Q: The target is an HPt domain-containing protein from unclassified Candidatus Omnitrophota: MLLKKEGPMSEEVIDVPEFLERVQDDKELLFELLDIFVGDYRGKRKSLGEAIKKNDYEEVRMIAHSLKGASGNVSAKALRQTFIKIEEMRKQNDYTGAEETLKTMDQRFEELLKRISVLKEELK

The starting minibinder is: MTIEELKEFGEENDIFLYLIFNILNRISEVKKEEAGEENKEIHEELDEMLIEAMEEVIDQDYKEYQ

Backbone model:
Amino acid sequence: MLLKKEGPMSEEVIDVPEFLERVQDDKELLFELLDIFVGDYRGKRKSLGEAIKKNDYEEVRMIAHSLKGASGNVSAKALRQTFIKIEEMRKQNDYTGAEETLKTMDQRFEELLKRISVLKEELK
Amino acid sequence: MTIEELKEFGEENDIFLYLIFNILNRISEVKKEEAGEENKEIHEELDEMLIEAMEEVIDQDYKEYQ
Repeated sequence: MLLKKEGPMSEEVIDVPEFLERVQDDKELLFELLDIFVGDYRGKRKSLGEAIKKNDYEEVRMIAHSLKGASGNVSAKALRQTFIKIEEMRKQNDYTGAEETLKTMDQRFEELLKRISVLKEELK
Repeated sequence: MTIEELKEFGEENDIFLYLIFNILNRISEVKKEEAGEENKEIHEELDEMLIEAMEEVIDQDYKEYQ
């Protein structure tokens, strides 16, 4: 039995088998959806940071909820965990660590961009 | 709602709804191609399934947001 390599503390950058199944192996659609997500994320990430600085936590919740849904659609599971964490802060009414979560979010997004580039080579 | 109205709803309200619409609509279009243009009954059924699926997504999103 071959042991799979595990990242025991992290979700996948993109769950590619899940995403391919969802789009019925349509690789063009897959990359189109990723492009739409990446564009939307950049704007919302900026708005999210601004909302946190202003203590506009209803706006924070709204943005995080949207990004959670969108990242789920493109199976960007590692990045999605950061949006879930922001949502949990509202449930506990405790936004301690929001800035640290944003730093993790930035890191997961950079990983996503790299994964997309590799995936374009792999799925040609 | 019509399929065009659902598309605009996603574009105007939330990108995650728009992404889901694109996925479901592509699946529906592939099945319509497999069924052939002459099979209007299947096309209508696929349209109804798309609309119903999108309405469920919208309803579930509303409930989760609460």

A: Every structure and change in binding described here is predicted rather than measured.

Q: Might the binder's I15P mutant be expected to bind more poorly than the start?

A: Yes, poorer binding is expected. I15, in the binder's second helix, rests against target I36 and D40. With proline the binder has no reliable placement, perhaps because proline disturbs the helical backbone. The start remains the working design.

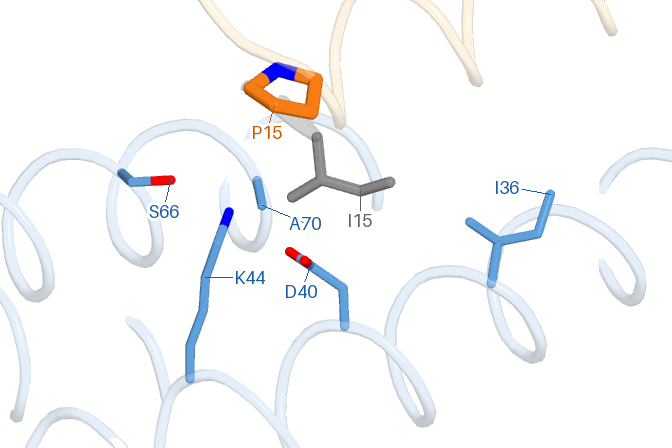
I15P, with the old side chain gray, the new one orange, and target residues including I36 and D40 blue. Throughout, dashed lines are the polar contacts of just the one model drawn; the text goes by what most predictions agree on, which may be fewer bonds.

Q: Is N22K predicted to improve on the working design?

A: Yes, an improvement, and it is carried forward. N22, in helix 2, only grazes target L29 and L33. The longer, positively charged lysine lies against L33 and forms a salt bridge with target E32, which plausibly explains the gain.

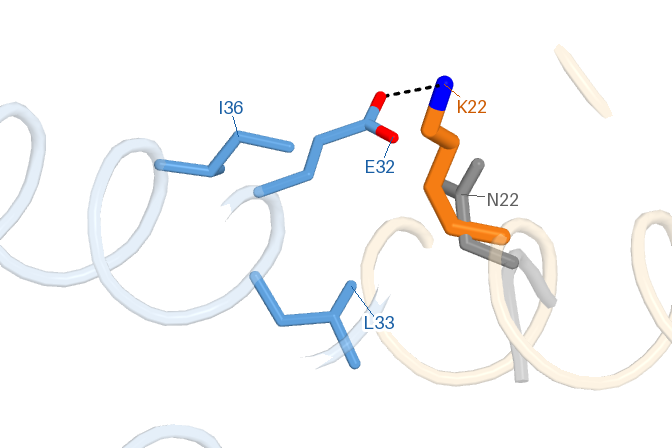
N22K beside target E32 and L33.

Q: Is binding diminished in the L19I mutant?

A: No, predicted binding is enhanced, so L19I is kept. This helix 2 position still meets target L33 and I36 but trades A70 and N73 for V74. Binder R26 and V30 gain contact with target Q24, while binder F16 loses target N73. These mixed changes offer no single explanation.

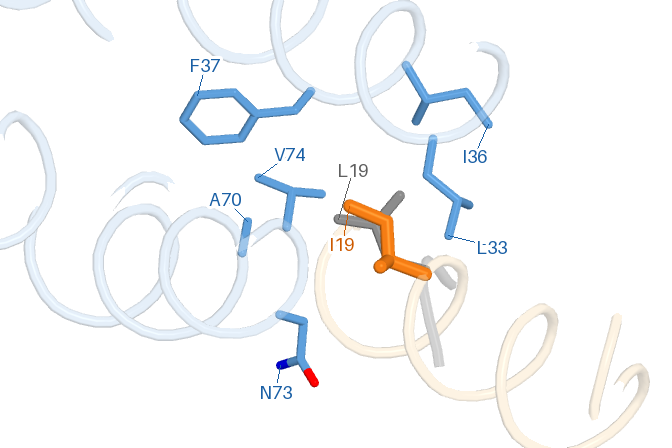
L19I among target L33, I36, A70, N73 and V74.

Q: For I23W, which way does binding move, if at all?

A: Sharply downward, by prediction. I23, in helix 2, fits against target R22 and L33. Tryptophan is probably too bulky for that space, and no dependable bound arrangement emerges.

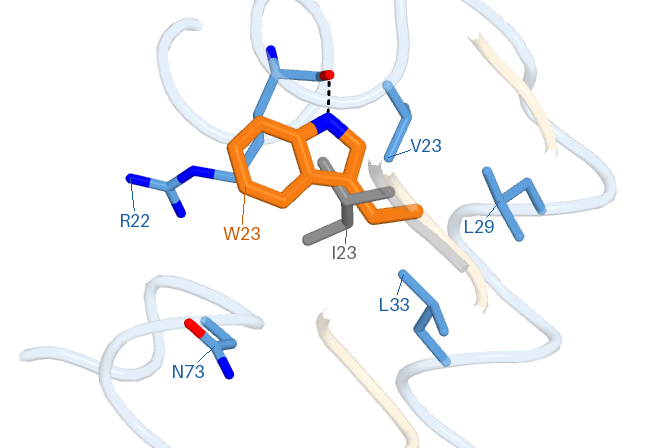
I23W near target R22 and L33.

Q: Is I20S a gain-of-affinity mutation?

A: Yes, computed affinity improves, and I20S joins the working design. Isoleucine at this helix 2 position merely leans on target N73, whereas serine hydrogen-bonds to it. A small hydroxyl seems the better match for that polar amide. Binder F16, I19 and I23 also gain contact with N73, though I19 loses target V74.

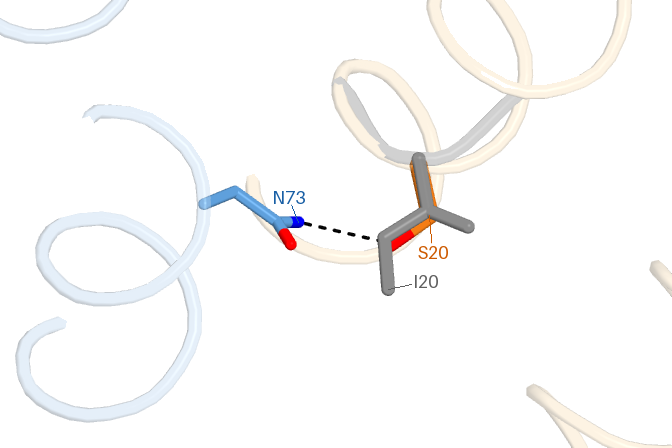
I20S beside target N73.

Q: Do D61Y and Y65L together give the target a stronger partner?

A: Yes, a stronger one is predicted, and both are kept. In helix 3, D61 hydrogen-bonds to target H65; tyrosine makes a backbone hydrogen bond with H65, stays against it and also reaches target S66. Binder L65 preserves the old tyrosine's contacts with target R61, M62 and H65. The broader ring at 61 may help, but neither mutation can be credited separately.

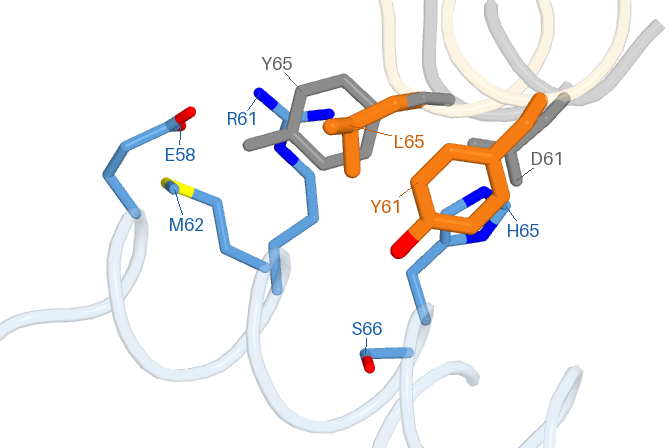
D61Y and Y65L with target R61, M62, H65 and S66.

Q: Might D14N be expected to bind more poorly?

A: Yes, poorer binding is expected. D14, in a binder loop, hydrogen-bonds to target S66, which asparagine only brushes. The charged carboxylate is probably the better acceptor for that hydroxyl.

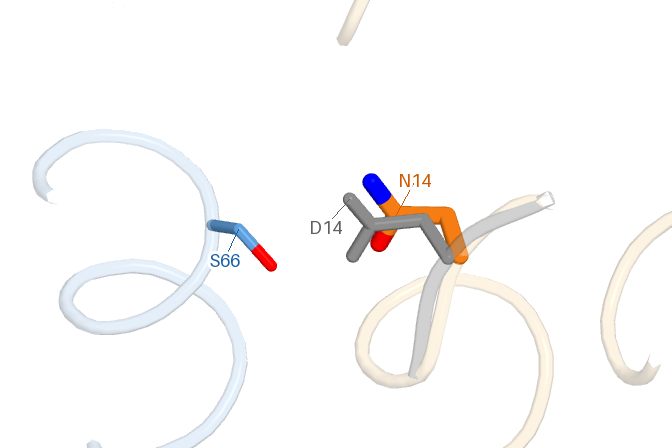
D14N beside target S66.

Q: Is F16P with R26E predicted to be an improvement?

A: No, a large step backward, with no trustworthy placement of the binder. In helix 2, F16 covers target G69, A70 and N73, while R26 touches target Q24 and L29 and forms a salt bridge with target D26. Proline may distort the helix and glutamate may repel D26, but their effects cannot be separated.

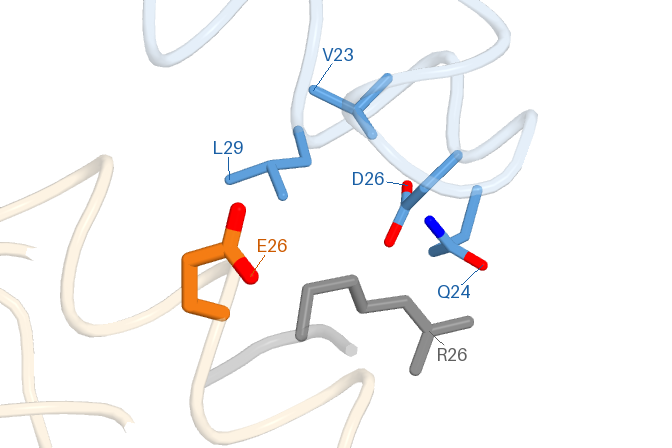
R26E, laid onto the earlier design's pose, near target Q24, D26 and L29.

Q: Is binding diminished with I19S?

A: Yes, predicted binding is greatly diminished. I19 nestles against target L33, I36 and N73. Serine instead hydrogen-bonds to target D40, the binder shifts, and its R26 and V30 lose target Q24. A polar bond apparently cannot replace hydrophobic packing here.

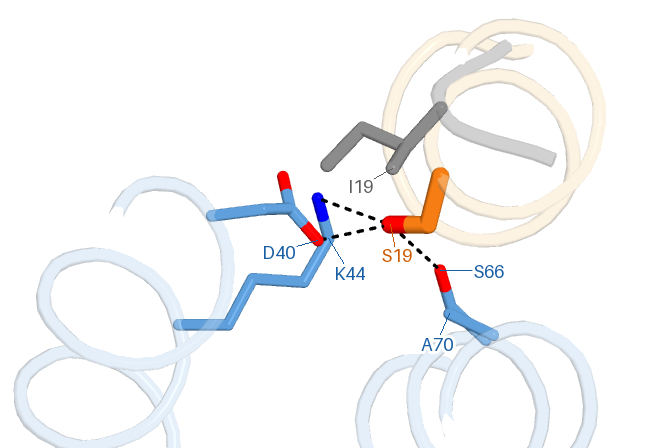
I19S, with the old binder laid onto the new pose, near target D40, K44, S66 and A70.

Q: Which way, if any, does binding move with F16N and V30H?

A: Steeply downward, in the prediction. Asparagine keeps phenylalanine's contact with target G69 and A70, and hydrogen-bonds to N73 and the G69 backbone. Farther along helix 2, V30 rests on target Q24, which histidine scarcely reaches. Binder I23 also loses target N73, and binder R26 loses Q24. Looser packing may be responsible, though this pair alone cannot apportion blame.

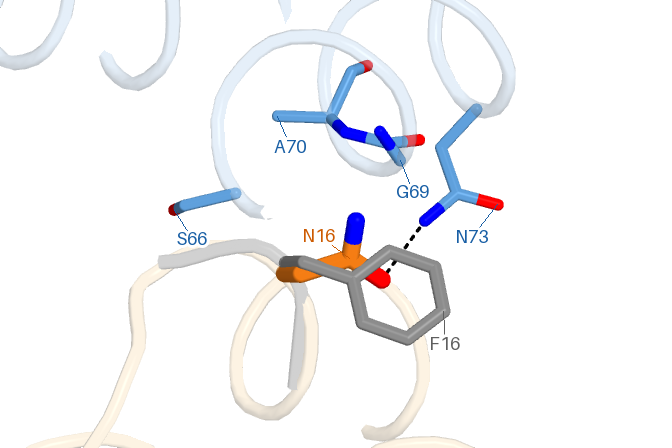
F16N near target G69, A70 and N73.

Q: Is D14R a gain-of-affinity mutation?

A: No, it greatly reduces computed affinity. The loop's hydrogen bond to target S66 disappears, and arginine only skims target M62. A long, positive side chain seems ill suited to replacing a short acceptor.

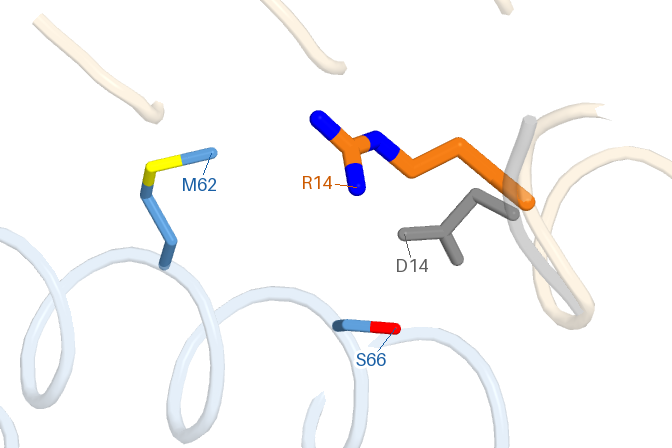
D14R with target M62 and S66.

Q: Does I15T give the target a stronger partner?

A: No, a roughly equivalent one is predicted, so I15 stays. Threonine gives up contact with target I36 but remains against target D40 and hydrogen-bonds to it. The loss and gain may cancel.

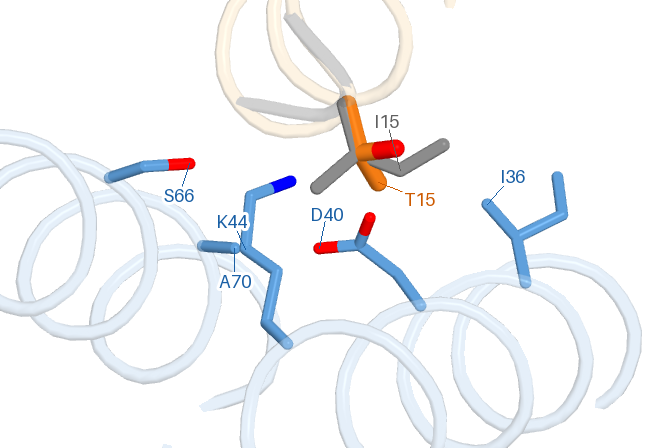
I15T near target I36 and D40.

Q: Might F16N alone be expected to bind more poorly?

A: Yes, poorer binding is expected. Asparagine still touches target G69 and A70, and hydrogen-bonds to N73 and the A70 backbone, but apparently cannot match the ring's broad cover. The loss is smaller than with V30H included, suggesting that histidine adds harm in that pair.

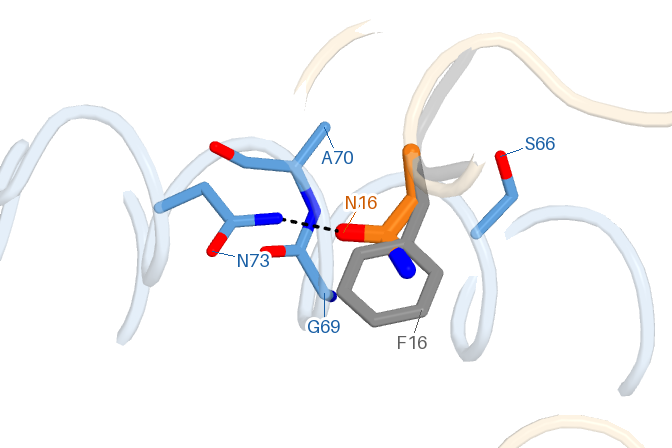
F16N beside target G69, A70 and N73.

Q: Is I19L predicted to improve on the working design?

A: No, the two are roughly equal, and I19 stays. Leucine retains target L33, I36 and N73 and adds A70. Isoleucine's earlier advantage is absent here, so it may depend on the surrounding sequence.

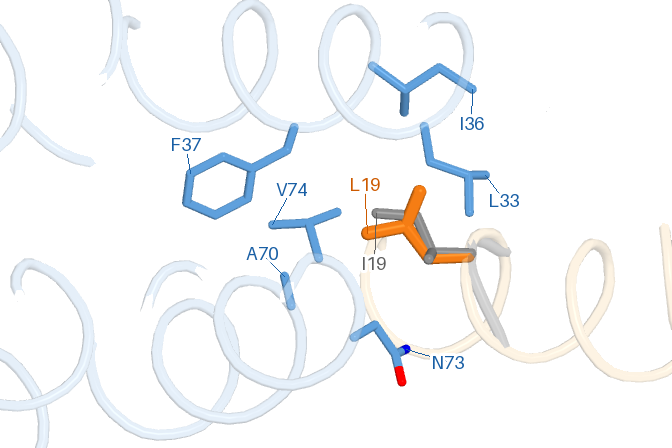
I19L among target L33, I36, A70 and N73.

Q: Is binding diminished with F16I?

A: Yes, modelled binding is diminished. Isoleucine keeps target G69 and A70 but loses N73, and a new salt bridge between binder D14 and target K44 does not make up the difference. A flat ring may suit the surface over glycine better than a branched side chain.

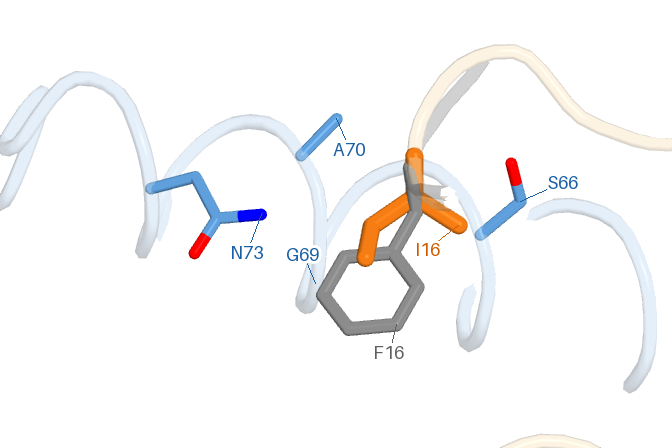
F16I near target G69, A70 and N73.

Q: For Y18I with R26A, what is the direction of any change?

A: Downward: predicted binding deteriorates. Y18, in helix 2, lies against target I36, while isoleucine finds no lasting contact. Alanine forfeits arginine's salt bridge with target D26 and hardly meets target Q24 and L29. Binder K22 also loses L29. Either shortened side chain could account for the decline.

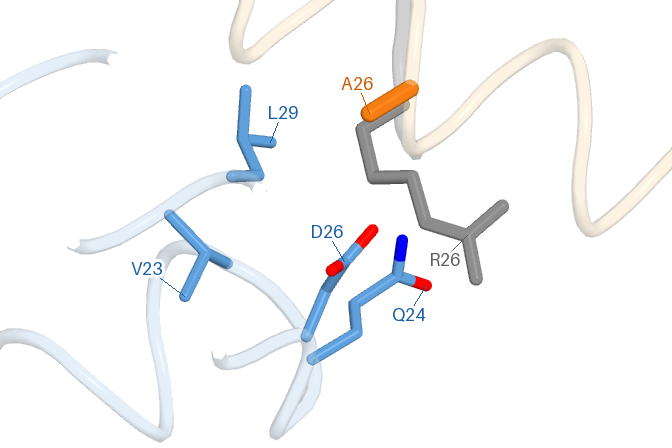
R26A near target Q24, D26 and L29.

Q: Which design comes out best overall?

A: The one carrying L19I, I20S, N22K, D61Y and Y65L, predicted to bind far better than the start, with a confidently modelled interface: MTIEELKEFGEENDIFLYISFKILNRISEVKKEEAGEENKEIHEELDEMLIEAMEEVIDQYYKELQ

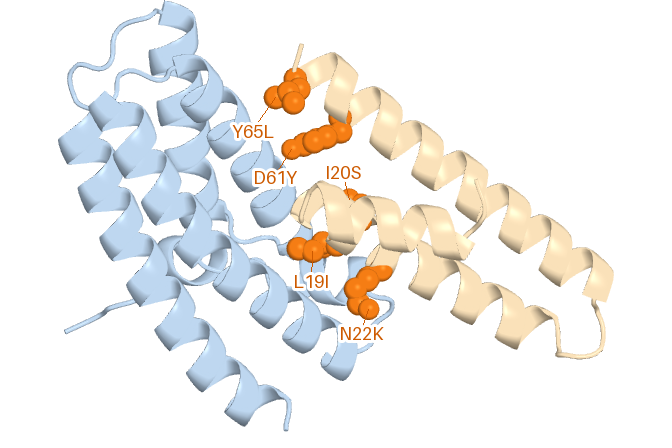
The final complex, with the target pale blue, the binder pale orange and side chains that differ from the start as orange spheres.

Q: What does this target want from a binder?

A: The predictions favor a hydrophobic face on helix 2: phenylalanine at 16 over target G69 and A70, isoleucine or leucine at 19 against target L33 and I36, and isoleucine at 23. Position 15 accepts isoleucine or threonine.

Around that face they favor matched polar partners: aspartate at 14 for target S66, serine at 20 for target N73 and lysine at 22 for target E32. Binder Y18, R26 and V30, along with Y61 and L65 in helix 3, also appear useful, though that evidence comes from paired mutations.

They disfavor proline early in helix 2, tryptophan at 23, serine at 19, and giving up the ring at 16 or the carboxylate at 14. An added hydrogen bond does not reliably repay lost hydrophobic packing.